Reshaping a nanobody against FagA

The binder in this design run, a nanobody, covers a helical surface on the FagA protein from Colwellia, where leucines and aromatic rings lie among polar and charged side chains. The structures and effects on binding are all computed rather than measured, and they may be mistaken.

The target sequence: MYDNENHLQWGLCVIFTYFEIQTTAINSVRQKVRYAEDEDNPQLLSFWLMAEQTLFTASDINVSEDARWQLYQGQFRLLLDAICDNLLSEHWRQLCLDNIYRPLTDLNRISQCEASKKRLRHLWLELNITSQYFHC

The starting nanobody: QVQLVESGGGLVQAGGSLRLSCAASGFTISNMDGYWYRQAPGKEREWVAAIFVMMDDTEYADSVKGRFTISRDNAKNTVYLQMNSLKPEDTAVYYCYVFKRRSYWGQGTQVTVSA

The predicted pose of the binder on its target:
Amino acid sequence: MYDNENHLQWGLCVIFTYFEIQTTAINSVRQKVRYAEDEDNPQLLSFWLMAEQTLFTASDINVSEDARWQLYQGQFRLLLDAICDNLLSEHWRQLCLDNIYRPLTDLNRISQCEASKKRLRHLWLELNITSQYFHC
Amino acid sequence: QVQLVESGGGLVQAGGSLRLSCAASGFTISNMDGYWYRQAPGKEREWVAAIFVMMDDTEYADSVKGRFTISRDNAKNTVYLQMNSLKPEDTAVYYCYVFKRRSYWGQGTQVTVSA
């Protein structure tokens, strides 16, 4: 689903017949979040995160713990990239900062071993370094 | 007034211990991650220790693992750094930093470790 390979199972499942273009749709939402292309929509970030989870749950890869980690890390990375983009308004970057705790919470829930916990602690440290240059 | 105030620095002999305190006033730190940084003369500021609220966990720079312990006391609105087995290379100004949505830095407290 999220790797952009044309291995989309959505068109083969009855419940996803109306979602044949979902990969295009989710990429459009990702772009709006990343580049603040709909920043007057107060629910865009919540919608994006819920859509990511919905599509992942319906995908063939939803049973993979590594794929779940990559989903949440991808959400974290997209938000951090937006936070660091000084071409975006401070308002939008602050909203992204408010929402970056969502994928971090999800990662905390699935980080069960010391290796994954160490990975997560380093994502927290990366966010902290970024925050030192973003004063709000 | 909103501020972080470090205390507990000073001069200590190698092998000694110090406990740094970072007290917040004008805001509550109970839901904020806590960090200690240090800057030695002529060097860039480096991260030393972190305490993560969401993970209920801590992390340390390799150079201080096993010797330093970060902790917090929410009732006193304070973050601590217990520094044991101090070495001359630990000499630096130590800065407290807290972050959630907003970030706050303390002004720093000098730690000097003599041979």

Residues are numbered sequentially along each chain, not by an antibody scheme. Each round alters the reference, the best design so far. Swapped residues always belong to the binder, and the residues they touch belong to the target.

The first round changes tyrosine 97 to arginine in CDR3, the third binding loop. The tyrosine rests against Asn128 and Gln132 and hydrogen bonds to Ser131. With this swap, the binder's hold is predicted to loosen. Arginine keeps the links to Ser131 and Gln132 and adds hydrogen bonds to Asn128, but a flexible, charged chain may fill this uncharged patch less well than a ring.

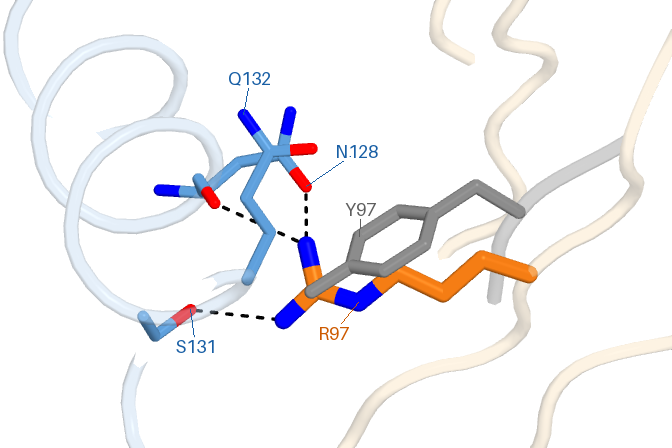
Tyrosine 97 to arginine near Asn128, Ser131 and Gln132, with the old side chain gray, the new one orange and target residues blue. In every panel, a dashed line is a polar contact in that particular model; a bond that most other predictions lack is treated as absent in the text.

Round two changes methionine 54 to tryptophan in CDR2, where the methionine lies against Leu104, Thr105, Asn108 and Trp124. Interaction is expected to be strongly disfavoured. No reliable bound arrangement emerges, perhaps because a rigid double ring cannot follow a space that methionine bends into.

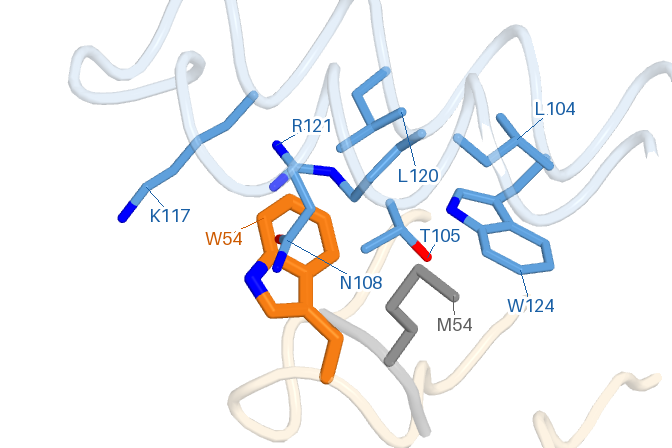
Methionine 54 to tryptophan amid Leu104, Thr105, Asn108, Lys117, Leu120, Arg121 and Trp124.

Round three pairs tyrosine 97 to proline with lysine 100 to leucine. The tyrosine meets Asn128, Ser131 and Gln132, while the lysine leans on the target's Tyr101 and shares a backbone hydrogen bond with it. The predicted outcome is a large loss, with the binder's placement uncertain. Proline could distort the backbone and leucine removes a charge, but neither can be blamed separately.

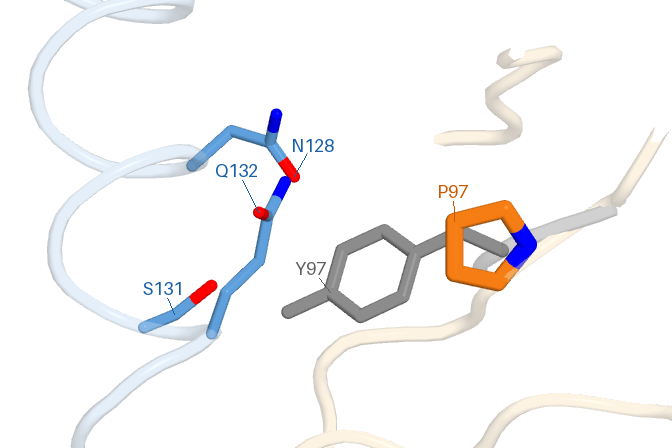
Tyrosine 97 to proline near Asn128, Ser131 and Gln132, with the variant laid onto the earlier pose.

Round four changes phenylalanine 52 to tryptophan, at a CDR2 position touching Arg121, Trp124 and Leu125. The computed verdict is stabilizing, and this becomes the reference. Tryptophan keeps the same partners and may cover them more fully, although the binder's Asp33 eases away from Trp124 and its Met55 from Lys117.

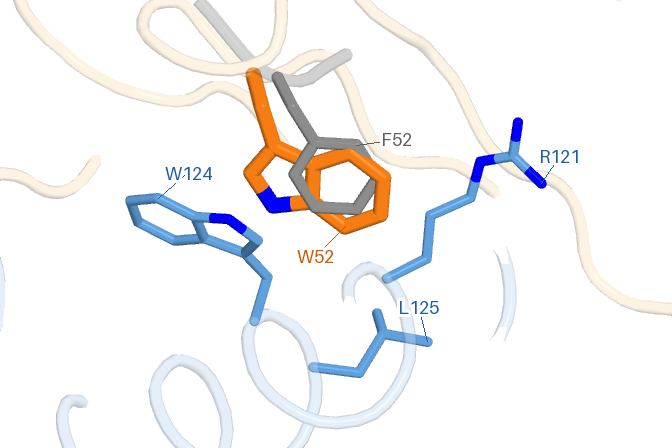
Phenylalanine 52 to tryptophan beside Arg121, Trp124 and Leu125.

Round five changes lysine 100, the neighbour of the target's Tyr101, to arginine. The modelled hold tightens, and the swap joins Trp52 in the reference. Arginine keeps both the contact and the backbone hydrogen bond, while the binder's Met55 regains Lys117. Arginine's flat, charged tip plausibly suits an aromatic ring better than lysine's amine does.

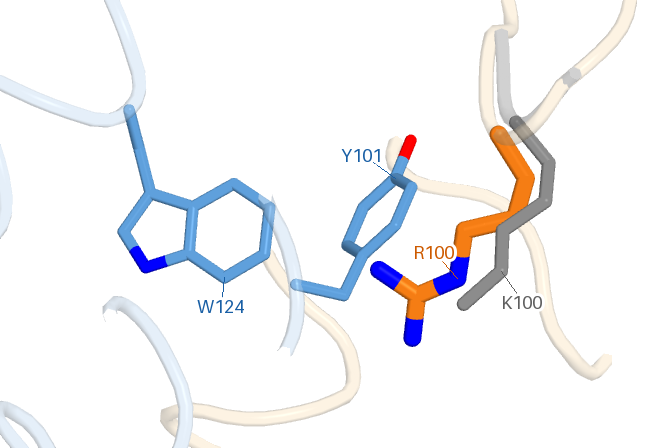
Lysine 100 to arginine near the target's Tyr101 and Trp124.

Round six changes phenylalanine 99 to methionine in CDR3. The ring sits against the target's Leu97, Leu127 and Ser131. Binding is predicted to be disfavoured. Methionine retains Leu127 and Ser131 but lets go of Leu97, suggesting that a slimmer chain leaves this greasy patch underfilled.

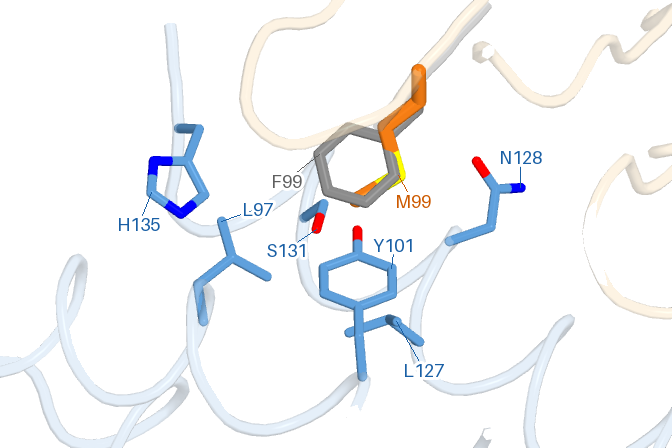
Phenylalanine 99 to methionine among the target's Leu97, Tyr101, Leu127, Asn128, Ser131 and His135.

Round seven changes arginine 100 to glycine, at the contact with the target's Tyr101. The computed result is a large loss of engagement, with no dependable model of the complex. Glycine can still make backbone hydrogen bonds, so the missing side chain or a floppier loop is the likelier cause.

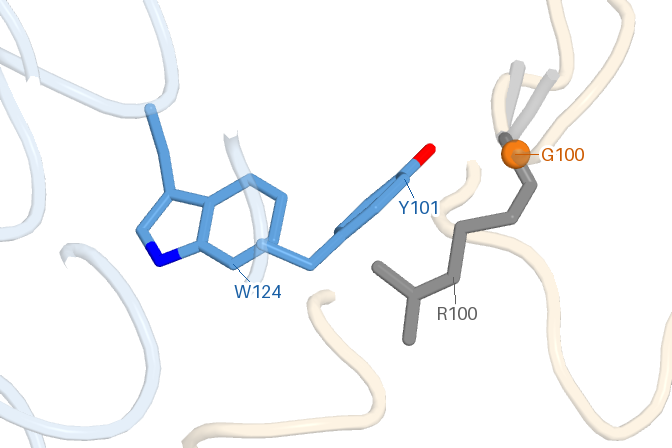
Arginine 100 to glycine near the target's Tyr101 and Trp124.

Round eight changes tyrosine 35 to phenylalanine in CDR1, where the tyrosine presses against Asn128. The swap is predicted to be strongly destabilizing, and the binder finds no settled position. Only a hydroxyl is removed, and it had no identified hydrogen bond to the target, so the contacts do not explain this.

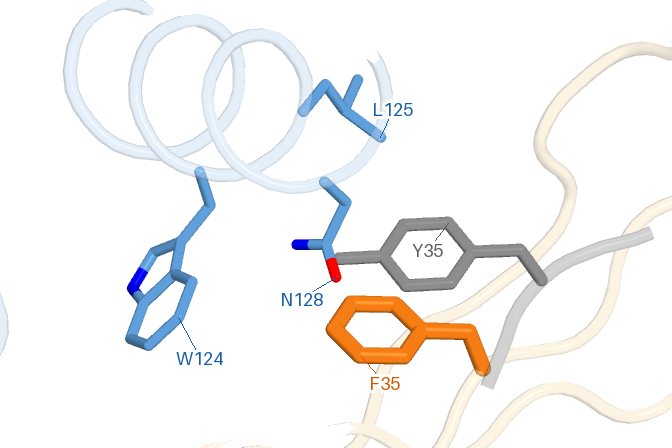
Tyrosine 35 to phenylalanine near Trp124, Leu125 and Asn128.

Round nine combines aspartate 33 to isoleucine with methionine 55 to tyrosine. The aspartate, in CDR1, only grazes Trp124, while the methionine, in CDR2, nestles among Lys117, Leu120, Arg121 and Trp124. The hold is expected to loosen greatly, and the docking is uncertain. Tyrosine may crowd that site, or isoleucine may be a poor substitute for a small acid; the pair cannot tell us which.

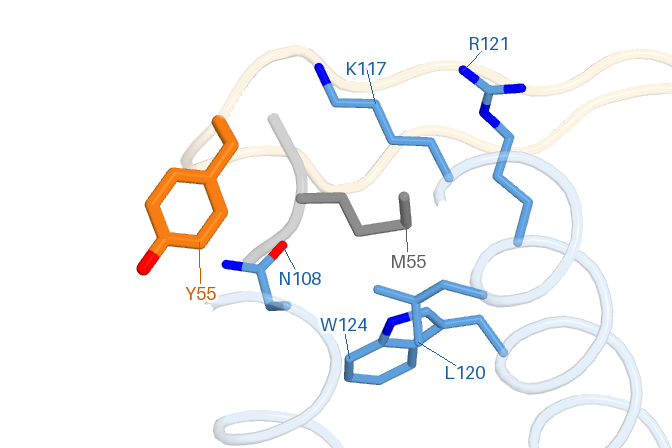
Methionine 55 to tyrosine near Asn108, Lys117, Leu120, Arg121 and Trp124, with the variant laid onto the earlier pose.

Round ten changes tryptophan 52, which covers Arg121, Trp124 and Leu125, to leucine. Interaction is predicted to be heavily disfavoured, and no convincing complex forms. Leucine is also hydrophobic, so this patch probably calls for the broad, flat face of a ring.

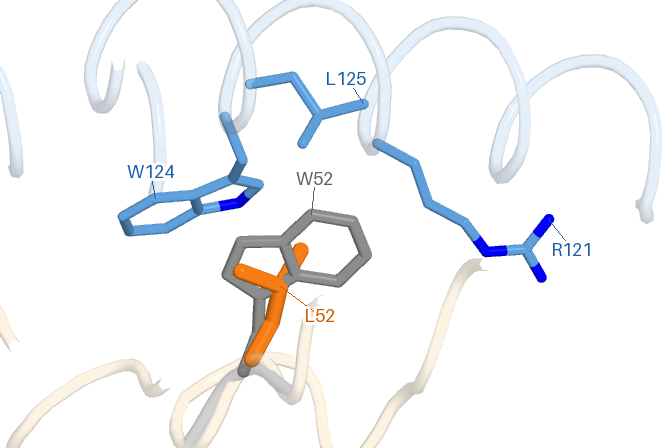
Tryptophan 52 to leucine beside Arg121, Trp124 and Leu125, with the variant laid onto the earlier pose.

Round eleven changes aspartate 57 to threonine in CDR2, where the acid forms a salt bridge with Arg121. The modelled outcome is a large loss. The bound geometry is unclear, but a neutral threonine cannot supply that charge pairing, which likely helps anchor the loop.

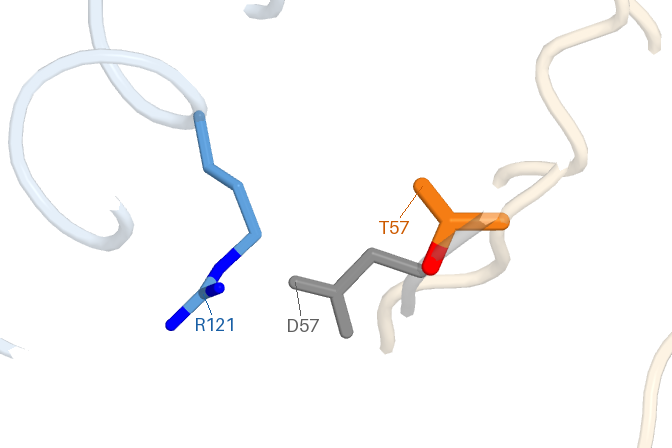
Aspartate 57 to threonine beside Arg121.

Round twelve changes tyrosine 35 to leucine and returns tryptophan 52 to phenylalanine. The tyrosine touches Asn128, and the tryptophan touches Arg121, Trp124 and Leu125. The pair is computed to be stabilizing and enters the reference, alongside Arg100.

Both new residues keep those partners, while their surroundings shift. The binder's Asp33 now touches and hydrogen bonds to Asn128, and its framework Trp47 reaches Ile129. In exchange, its Tyr37 loses a hydrogen bond to Asn128, its Met54 leaves Asn108, and its Glu59 lies less closely against Arg121. The smaller side chains may let the surfaces settle together differently, though neither swap can take the credit alone.

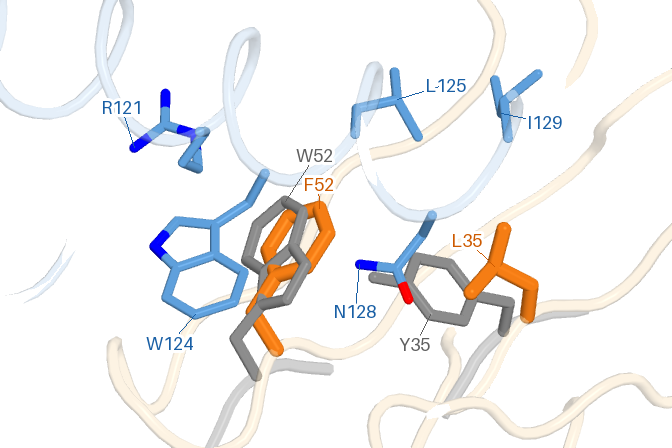
Tryptophan 52 to phenylalanine and tyrosine 35 to leucine near Arg121, Trp124, Leu125, Asn128 and Ile129.

Round thirteen changes phenylalanine 99 to arginine. The ring now touches the target's Leu97, Ser131 and Phe134. The predicted hold loosens sharply. Arginine hydrogen bonds to Tyr101, Asn128 and Ser131 but abandons Leu97 and Phe134, and the polar gains apparently cannot repay the lost hydrophobic contact.

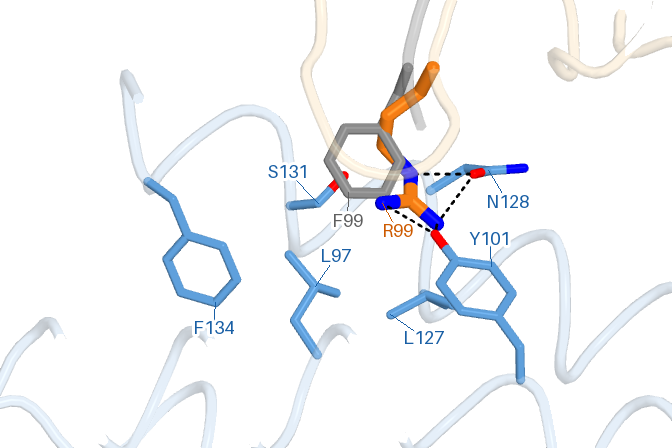
Phenylalanine 99 to arginine among the target's Leu97, Tyr101, Leu127, Asn128, Ser131 and Phe134.

Round fourteen changes phenylalanine 52 to aspartate, again facing Arg121, Trp124 and Leu125. Binding is expected to be strongly disfavoured. Aspartate touches only Trp124 and forms no salt bridge with Arg121. Elsewhere, the binder's Trp105 loses Gln132, while its Arg45, Met54 and Arg101 gain contacts that seem too little to replace the ring.

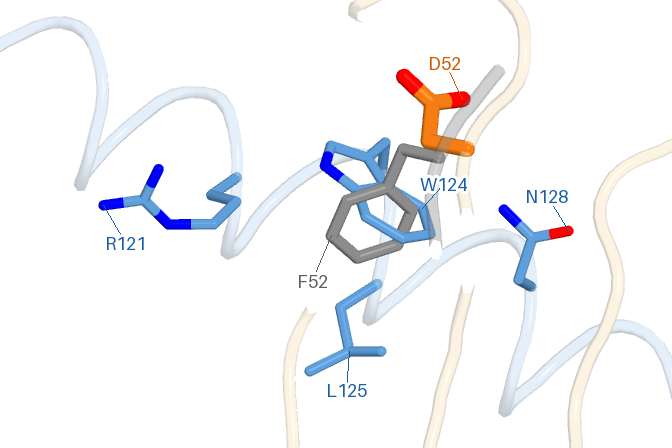
Phenylalanine 52 to aspartate near Arg121, Trp124, Leu125 and Asn128.

Round fifteen changes glutamate 59 to asparagine in CDR2. The glutamate makes a salt bridge with Arg121 and a hydrogen bond to His122. Predicted engagement is about the same, and the reference keeps its glutamate. Asparagine loses both bonds and simply rests against Arg121, perhaps tolerated because the binder's Asp57 can still pair with that charge.

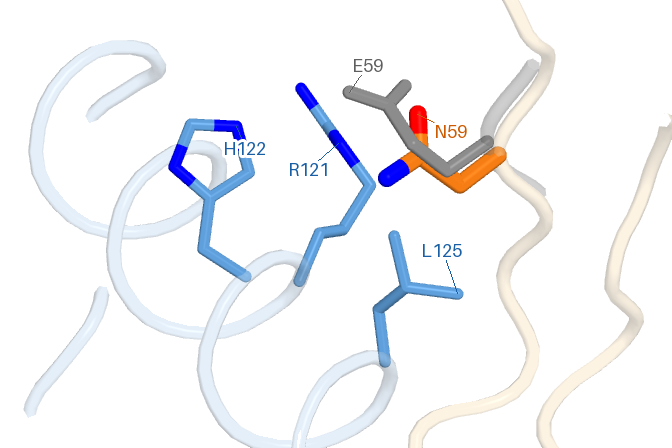
Glutamate 59 to asparagine near Arg121, His122 and Leu125.

Round sixteen combines aspartate 33 to threonine with glutamate 59 to tyrosine. The aspartate hydrogen bonds to Asn128, and the glutamate engages Arg121 and His122. The computed verdict is strongly destabilizing, with no trustworthy placement. Since the glutamate's bonds appeared dispensable, tyrosine's bulk or the loss of the aspartate could be responsible.

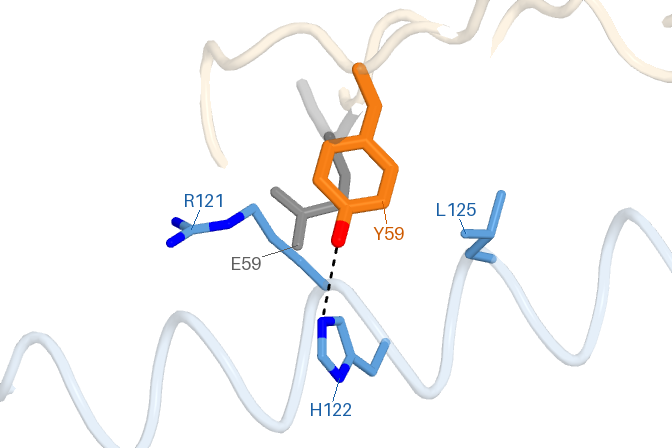
Glutamate 59 to tyrosine near Arg121, His122 and Leu125.

The best design overall comes from round twelve. It differs from the start only by tyrosine 35 to leucine and lysine 100 to arginine, yet it is predicted to bind far better, with a confidently modelled interface.

The final sequence: QVQLVESGGGLVQAGGSLRLSCAASGFTISNMDGLWYRQAPGKEREWVAAIFVMMDDTEYADSVKGRFTISRDNAKNTVYLQMNSLKPEDTAVYYCYVFRRRSYWGQGTQVTVSA

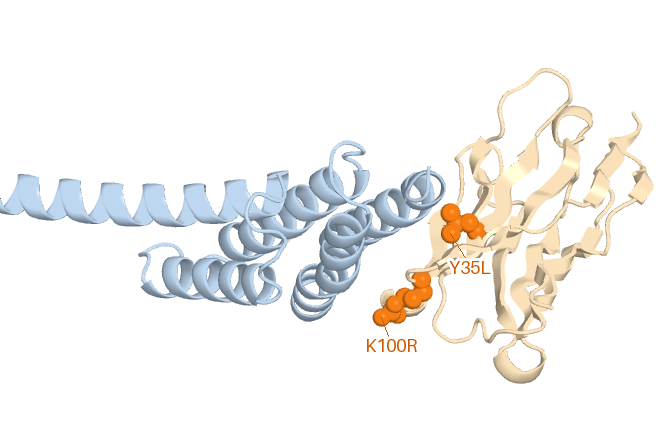
The final complex, with the target pale blue, the binder pale orange and side chains that differ from the start as orange spheres.

Against FagA, the predictions favour aromatic rings at binder position 52, over Arg121, Trp124 and Leu125, and at 99, against the target's Leu97 and Phe134. They favour flexible methionines at 54 and 55 around Trp124, though 55 is only tested in a pair. The binder's polar contacts are best served by aspartate at 57 for Arg121, arginine at 100 for the target's Tyr101, and tyrosine at 97 for Ser131 and Gln132. Near Asn128, the preferred arrangement is the binder's Asp33 with Leu35, in combination with Phe52, while position 59 tolerates a neutral amide.

The predictions argue against non-aromatic or charged replacements at 52 and 99, tryptophan at 54, phenylalanine at 35 alongside Trp52, glycine at 100 and removal of the acid at 57. On this surface, extra hydrogen bonds are not expected to make up for the loss of a well-fitted ring.